A lysine on a strand of bacterial glucose 1-dehydrogenase 1 marked this site, offering both a positive charge and a long aliphatic stem. To one side lay an arginine-bearing loop, and to the other a nonpolar surface formed by strands and a helix.

Target sequence: MQISLQQQVALVTGASSGIGAGAAKALAAAGAAVVLNYNSQAAPAEALAAQINANGGRALAIGGDVSKEADVERLFAQTLDAFGHLDILVANSGLQKDANLVDMSLEDWNTVIGVNLTGQFLCARAAVRIFNRQGVRDGVSRAAGKIIHMSSVHQVIPWPGM

Starting minibinder, 85 residues: ESIYLAIPAIDATNPDGRGAEDIEFPLVFRNGEAAVYDPLEGEDGEDTVTLRLRNVNNPDDILTVTLEKNDDGTYSLIHVEEDDQ

The two are predicted to dock like this:
């Protein structure tokens, strides 16, 4: 028996590349409508949305800086306008750096951490407000909404022989 | 090969639910490729949850995962085993 997300809508923040783009692809492949949020790199997010739509999925790229309250309000309003509701928030925040830590000042680190925490808060607050207004949708999901914080993803050393 | 599991951390309508039956569609990342998995069955331990998960887009891809319940309401992935390799 196959579970389908066809009646659900996901908003993925930071979805233009990396883990966020992967999450958006996976959710769309499971049937969800997906909003791909990006800050500065529109072209990759729009290309991924077009790829999802060409394969029979439902996707929309929406720009916005999630550390800014007005951008978050607009992002969530546009999501509701496009798809009618919200069921899944993937909050892709935290450091996305493969970079050499010896080159980053403590001041730069504190700034990046502060901005990422603000964005995570603003998006979670907006999502929970919508979930509470919507309630549980019978036949669609057992929960009014779900939030996935990508900063809580844990890496496991692969099992030998896998 | 790197395996990551992302599980919903907040459910506005069931804040006390932290058992196997409360885990819906985990995202599993394998070498940067993500998929949604369907929990087939689960078993609650005192401080753990064990789940059998099937990839919704590949029914032959089944994982058994063991999660530790953290004090802050999050989960830590402590074991992954593939079925029928």
């Amino acid at each position: 028996m196959q579970i389908s997300l066809q009646q659900q809508v996901a908003l993925v923040t930071g979805a233009s590349s990396g883990i966020g783009a992967g999450a958006a692809k996976a959710l769309a492949a499971a049937g969800a409508a997906v909003v791909l949020n990006y800050n500065s790199q529109a072209a990759p997010a729009e290309a991924l949305a077009a790829q999802i739509n060409a394969n029979g999925g439902r996707a929309l790229a929406i720009g916005g800086d999630v550390s800014k309250e007005a951008d978050v309000e607009r992002l969530f309003a546009q999501t509701l306008d496009a798809f009618g509701h919200l069921d899944i928030l993937v909050a892709n925040s935290g450091l996305q750096k493969d970079a050499n830590l010896v080159d980053m000042s403590l001041e730069d680190w504190n700034t990046v951490i502060g901005v990422n925490l603000t964005g995570q808060f603003l998006c979670a607050r907006a999502a929970v407000r919508i979930f509470n207004r919507q309630g549980v949708r019978d036949g669609v999901s057992r929960a009014a909404g779900k939030i996935i914080h990508m900063s809580s993803v844990h890496q496991v050393i692969p099992w030998p022989g896998m | 090969e790197s395996i990551y599991l992302a599980i919903p951390a907040i459910d506005a309508t069931n804040p006390d639910g932290r058992g196997a039956e409360d885990i819906e569609f985990p995202l599993v990342f394998r070498n940067g490729e993500a998929a949604v998995y369907d929990p087939l069955e689960g078993e609650d331990g005192e401080d753990t949850v064990t789940l059998r998960l099937r990839n919704v887009n590949n029914p032959d891809d089944i994982l058994t995962v063991t999660l530790e319940k953290n004090d802050d309401g999050t989960y830590s992935l402590i074991h992954v085993e593939e079925d029928d390799q």

All structures described here were computed, and every gain, loss or lack of change was likewise an estimate rather than a measurement.

That lysine, target Lys146, formed a salt bridge with binder Glu24. Along the same binder strand, the second, Phe25, Leu27 and Phe29 faced the nonpolar surface. The binder's first strand ran beside target Lys146 to Ile148, while its third met the target helix from Gly22 to Ala30. Each step was made on, and compared with, the best design so far, called the reference.

The first step was P8M/D11N/L27V. Binder Pro8 had rested on target Lys146 and Ile148, Asp11 had skimmed the target loop, and binder Leu27 had met target Ala23, Leu27 and Ile148. The set was predicted to diminish binding sharply. No reliable pose emerged; the shorter valine may have left a hydrophobic gap, but its effect could not be separated from the others.

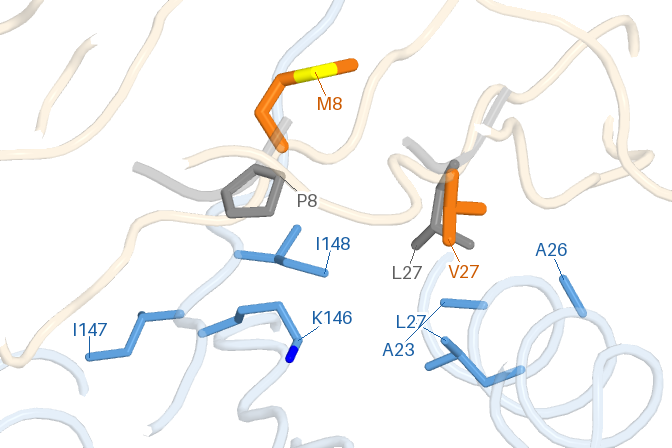
L27V and P8M near target Ala23, Leu27, Lys146 and Ile148, with old side chains gray, new ones orange and target residues blue. Here and below, any dashes link polar atoms that lie close in one sampled model; a bond that most other predictions lack is treated as absent in the text.

F25R replaced a second-strand ring that had leaned on target Leu5. This was expected to hurt badly, and the binder could not be placed with confidence. A charged group was probably a poor match for such nonpolar surroundings.

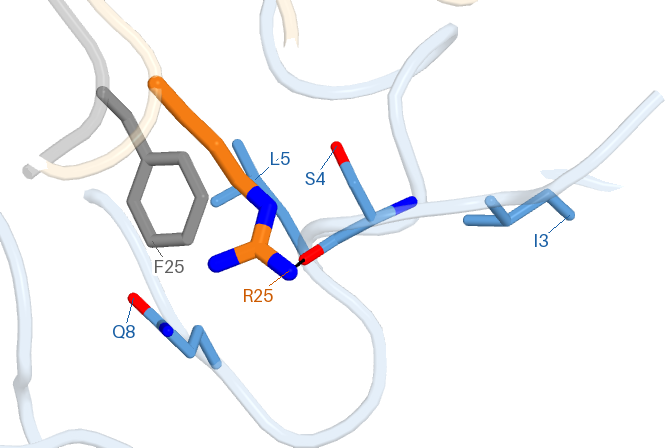
F25R beside target Ile3, Leu5 and Gln8.

In E1I/D11H/H79N, only binder Asp11 had touched the target, lightly, at Ala143 to Gly145. The step was predicted to diminish binding. His11 settled against target Ile147, Ile1 grazed target Pro158, and Asn79 made no lasting contact. Binder Thr13 lost target Ala144, suggesting that the new packing came at the expense of the loop's fit.

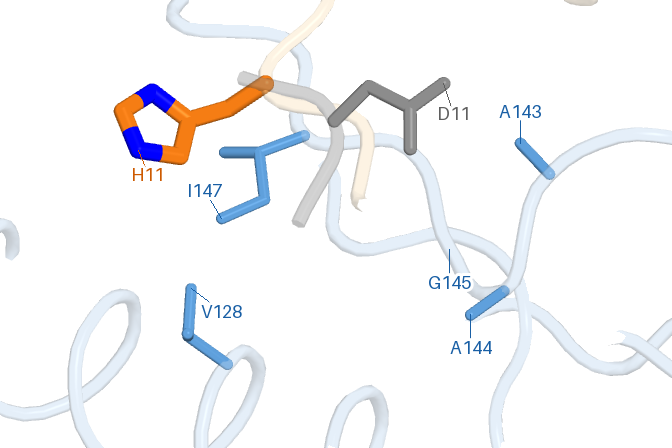
D11H with target Ala143 to Gly145 and Ile147.

F25M/D38F/N55D changed three strand residues facing the target's N-terminus: Phe25 had met Leu5, Asp38 had met Ile3, and Asn55 had just reached Gln2. Together they were expected to hurt greatly. Without a dependable model of the complex, the loss could not be traced to any one mutation.

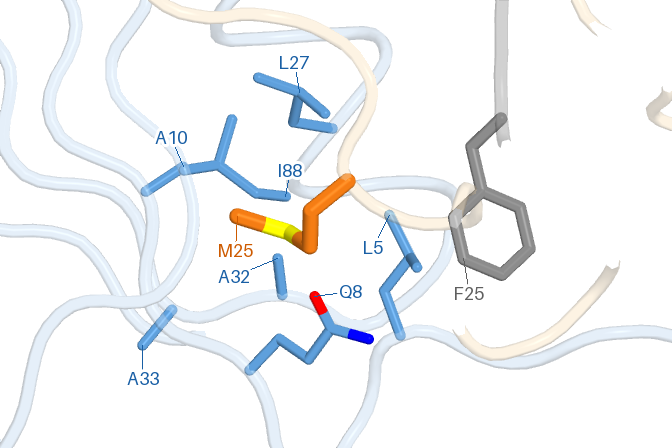
F25M, overlaid on the earlier pose, near target Leu5, Leu27 and Ile88.

Next came E1M/A34Q/S76A. Binder Ala34, on the third strand, had sat against target Gly22, while Glu1 and Ser76 had no stable partners. Predicted binding diminished steeply, and no convincing pose was found. Glutamine may have been too long for that close approach to the helix, though it was not tested alone.

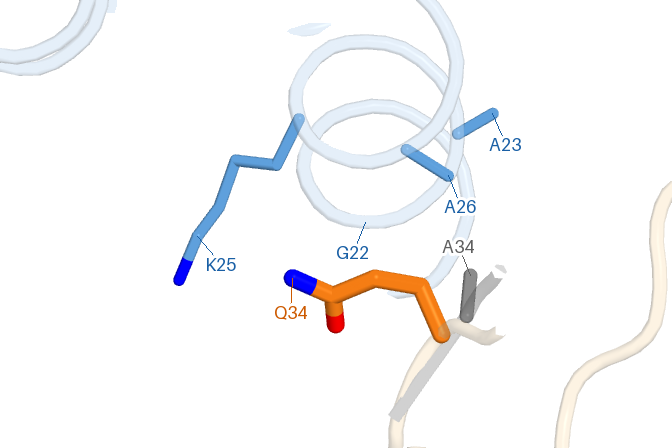
A34Q facing target Gly22, Ala23, Lys25 and Ala26.

I10T altered a binder loop residue that had only brushed target Gly145. It was predicted to boost binding strongly, and the variant became the reference. Thr10 lay against target Ala143, and binder Asp38 reached target Gln2. Binder Glu24 gained a hydrogen bond to target Gln8 while losing one to the Arg142 backbone. A smaller, more polar side chain plausibly suited this loop edge and let the wider interface settle.

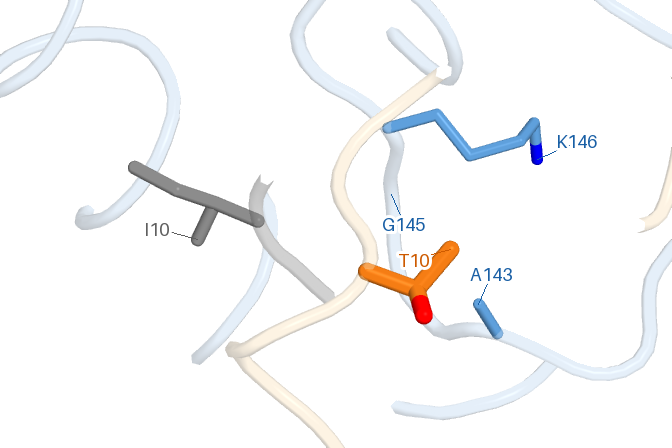
I10T near target Ala143, Gly145 and Lys146, with the old binder overlaid on the new pose.

F25M was then made alone. In the new reference, binder Phe25 was surrounded by target Ile3, Leu5, Leu27, Ile88 and Lys146. The mutation was expected to hurt substantially. Methionine kept all those partners except Leu27, and binder Glu24 lost its hydrogen bonds to target Gln8 and Ser141. Taken with the arginine result, this suggested that the pocket favored a broad, rigid ring over a flexible chain, even a nonpolar one.

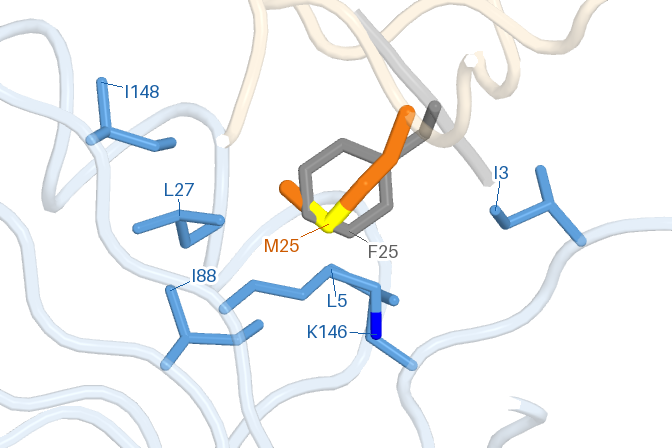
F25M among target Ile3, Leu5, Leu27, Ile88 and Lys146.

I7F/E21D/A35S followed. Binder Ile7, on the first strand, had grazed target Ile147; Glu21 had made a backbone hydrogen bond to target Arg142; and Ala35 had skimmed target Ala26. A large boost in binding was predicted, and all three mutations joined I10T in the reference. Phe7 lay on target Ile148 and Met150, while Asp21 and Ser35 kept their predecessors' contacts.

The pose also moved. Binder Ala9 took over from Pro8 against target Lys146 and Ile148, giving up its backbone bond with Ile147, and binder Asp11 closed on target Ala143. Extra hydrophobic coverage by the ring was an appealing explanation, but no variant isolated it.

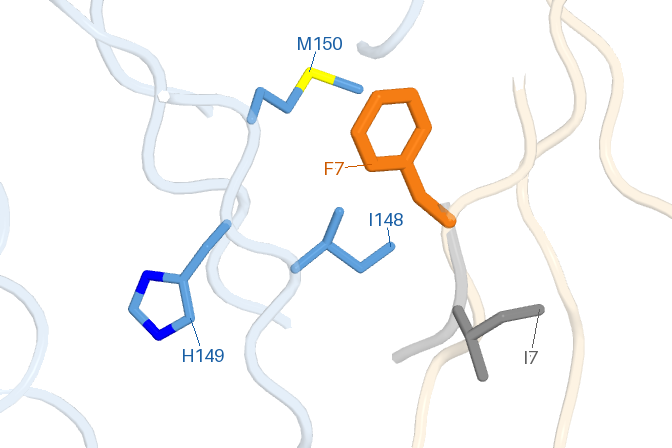
I7F against target Ile148, His149 and Met150.

E1Q/R18L/D72S changed three charged binder loop residues, none in steady contact with the target. The combination was predicted to diminish binding severely. It yielded no trustworthy pose, and the interface contacts offered no explanation.

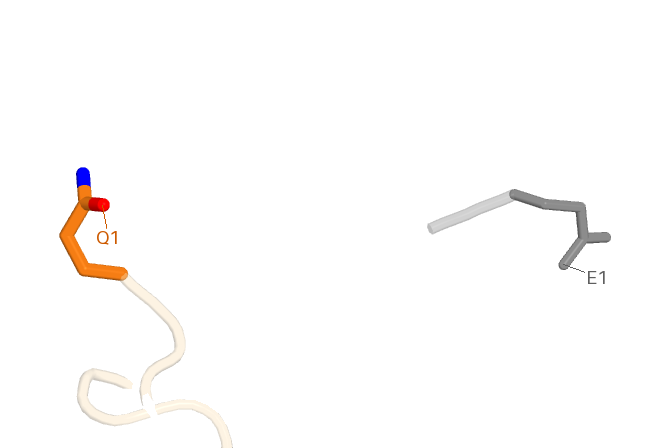
E1Q, overlaid on the earlier pose, with no target residue close enough to draw.

E24Y removed the binder carboxylate that had paired with target Lys146 and hydrogen-bonded to Gln8 and Ser141. It was expected to hurt considerably. Tyrosine lay against target Arg142, Ala143 and Lys146, but the binder shifted: Phe7 left target Ile148 and Met150, and Ala9 left Lys146. Accommodating the bulky ring may have pulled the first strand out of place.

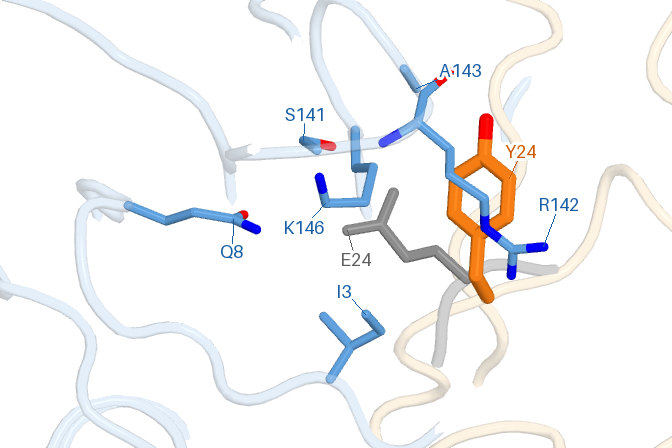
E24Y with target Gln8, Ser141, Arg142, Ala143 and Lys146.

I23Y/F29Y/V36I enlarged three binder residues. Loop residue Ile23 had bonded through its backbone to target Arg142, Phe29 had covered target Ile19 and Met150, and Val36 had met target Leu27 and Ala30. Binding was predicted to diminish greatly, with no pose certain enough to interpret. Crowding, or a hydroxyl in a nonpolar patch, could have been responsible.

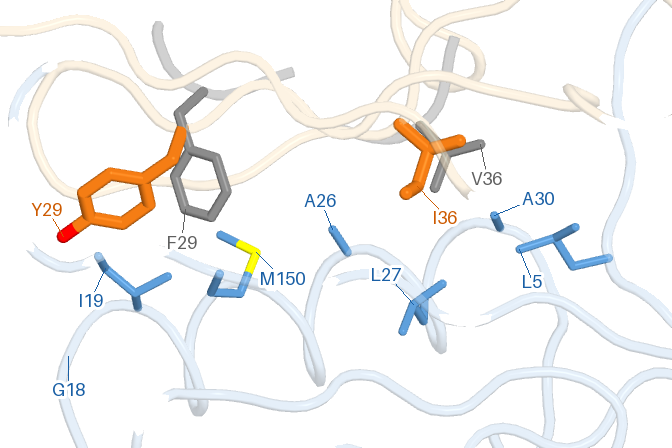
V36I and F29Y near target Ile19, Leu27, Ala30 and Met150.

A9N/A12S/F29Y added polar groups at three packed positions. Binder Ala9 had touched target Lys146 and Ile148, and Phe29 target Ile19 and Met150. Binder Ala12 had nestled against target Phe131, Lys146 and Ile147, sharing a backbone hydrogen bond with Gly145. The step was expected to hurt heavily. In a shifted pose, Asn9 met target Ala143, Ser12 had no steady partner, and Tyr29 kept only Ile19. Binder Phe7 also lost target Met150, and Asp11 lost its hold on the target loop. These positions probably preferred nonpolar groups, although their separate contributions remained unknown.

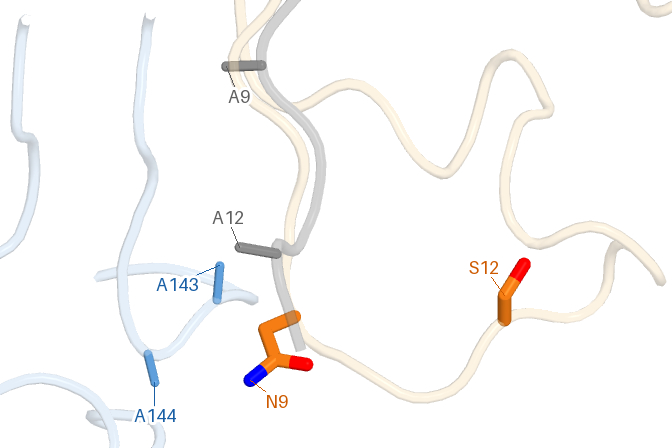
A9N and A12S near target Ala143 and Ala144, with the old binder overlaid on the new pose.

R54I changed a residue on the binder's fourth strand that had no persistent target contact. The prediction was for much diminished binding, and the binder's placement became uncertain. Contacts did not account for this; an effect on the binder's own fold was one possibility.

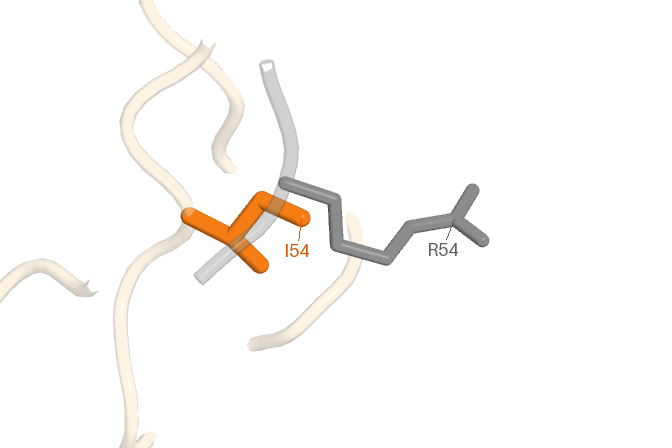
R54I, overlaid on the earlier pose, with no target residue in drawing range.

R18L, earlier part of a triple, was now made singly in a binder loop where arginine had no steady hold on the target. It was expected to hurt markedly. Leucine found no partner either, yet binder Phe7 lost target Ile148, Ala9 lost target Lys146, and Asp11 lost its hydrogen bond to the backbone of target Ala144. The effect appeared indirect, perhaps passing through the shape of the loop.

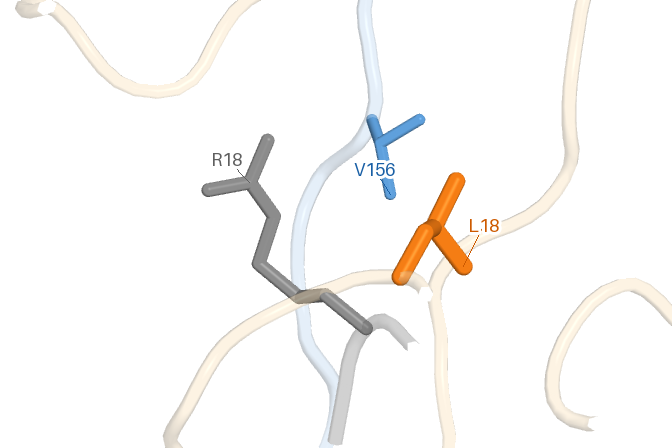
R18L with target Val156.

A34G removed a binder methyl group that had lightly touched target Gly22, Ala23 and Ala26. This was predicted to diminish binding sharply, and no credible pose remained. Glycine may have loosened the third strand. Alongside the earlier step containing glutamine, the result hinted at a narrow size preference here.

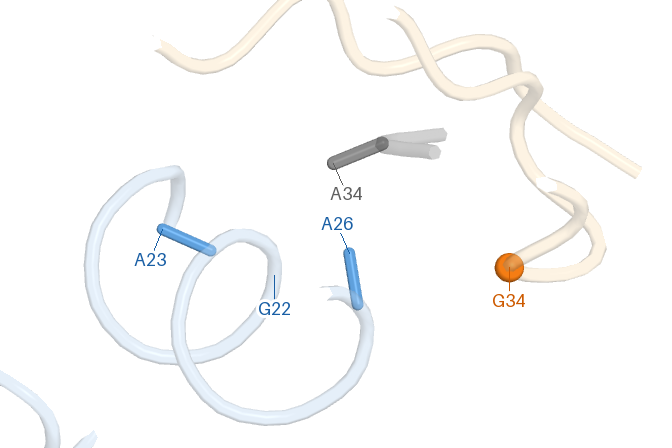
A34G, overlaid on the earlier pose, beside target Gly22, Ala23 and Ala26.

E24L revisited the binder glutamate that had engaged target Gln8, Ser141 and Lys146. Predicted binding was essentially unchanged, and the reference was kept. Leucine rested on target Arg142 and Lys146, binder Leu27 gained target Leu27, and binder Phe29 gained target Gly22. Hydrogen bonds from binder Asp11 and Ile23 to the target loop were lost. Nonpolar packing apparently offset the missing polar contacts, so tyrosine's problem was more likely its shape than the loss of charge.

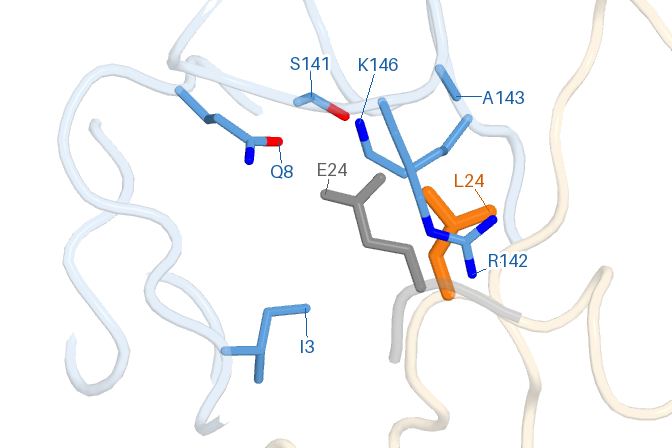
E24L with target Gln8, Ser141, Arg142 and Lys146.

A9Y/D38L/N57Y spanned the interface. Binder Ala9 had sat on target Lys146 and Ile148, Asp38 had touched target Gln2 and Ile3 and bonded to the latter's backbone, and Asn57 had bonded to the backbone of target Ala29. The mutations were expected to hurt severely. No reliable complex resulted, leaving both crowding at position 9 and the loss of two hydrogen-bonding side chains as possible causes.

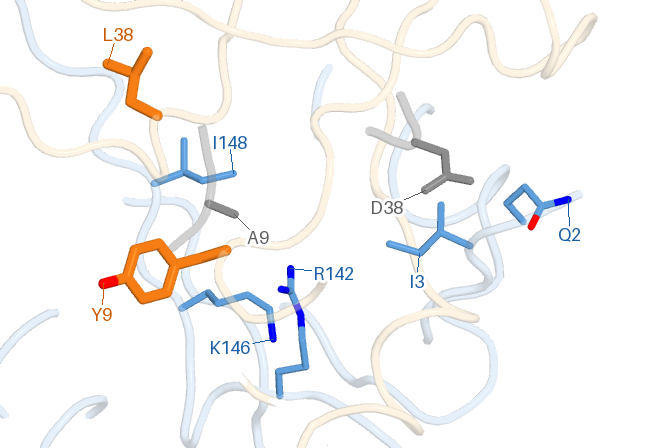
A9Y and D38L, overlaid on the earlier pose, near target Gln2, Ile3, Lys146 and Ile148.

The best design overall carried I7F/I10T/E21D/A35S. It had a confidently modelled interface and was predicted to bind far better than the starting design.

Final sequence: ESIYLAFPATDATNPDGRGADDIEFPLVFRNGEASVYDPLEGEDGEDTVTLRLRNVNNPDDILTVTLEKNDDGTYSLIHVEEDDQ

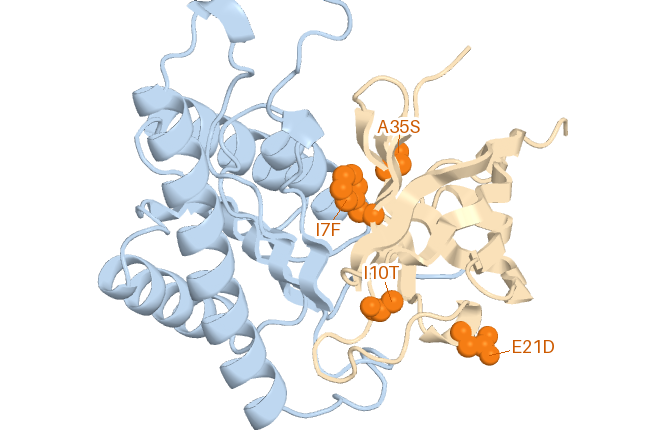
The final complex, with the target pale blue, the binder pale orange and side chains that differ from the start as orange spheres.

The predictions favored a closely fitted hydrophobic sheet face. At its center, binder Phe25 filled the pocket formed by target Ile3, Leu5, Leu27, Ile88, Lys146 and Ile148. Binder Leu27, Phe29 and Val36 covered the target helix, and Phe7, introduced with two other mutations, extended the coverage over target Ile148 and Met150. Small side chains suited the close approaches: threonine at binder position 10, alanine at 34 and, on evidence from combined mutations only, alanine at 9 and 12.

Around that core, binder Asp11, Asp38 and Asn57 hydrogen-bonded to the target backbone, while the binder backbone at 21 and 23 held target Arg142. Binder position 24 accepted either glutamate or leucine against target Lys146. The predictions argued against tyrosine at 24, arginine or methionine at 25, and glycine at 34. They also disfavored the hydrophobic replacements of binder Arg18 and Arg54, even though neither arginine steadily touched the target.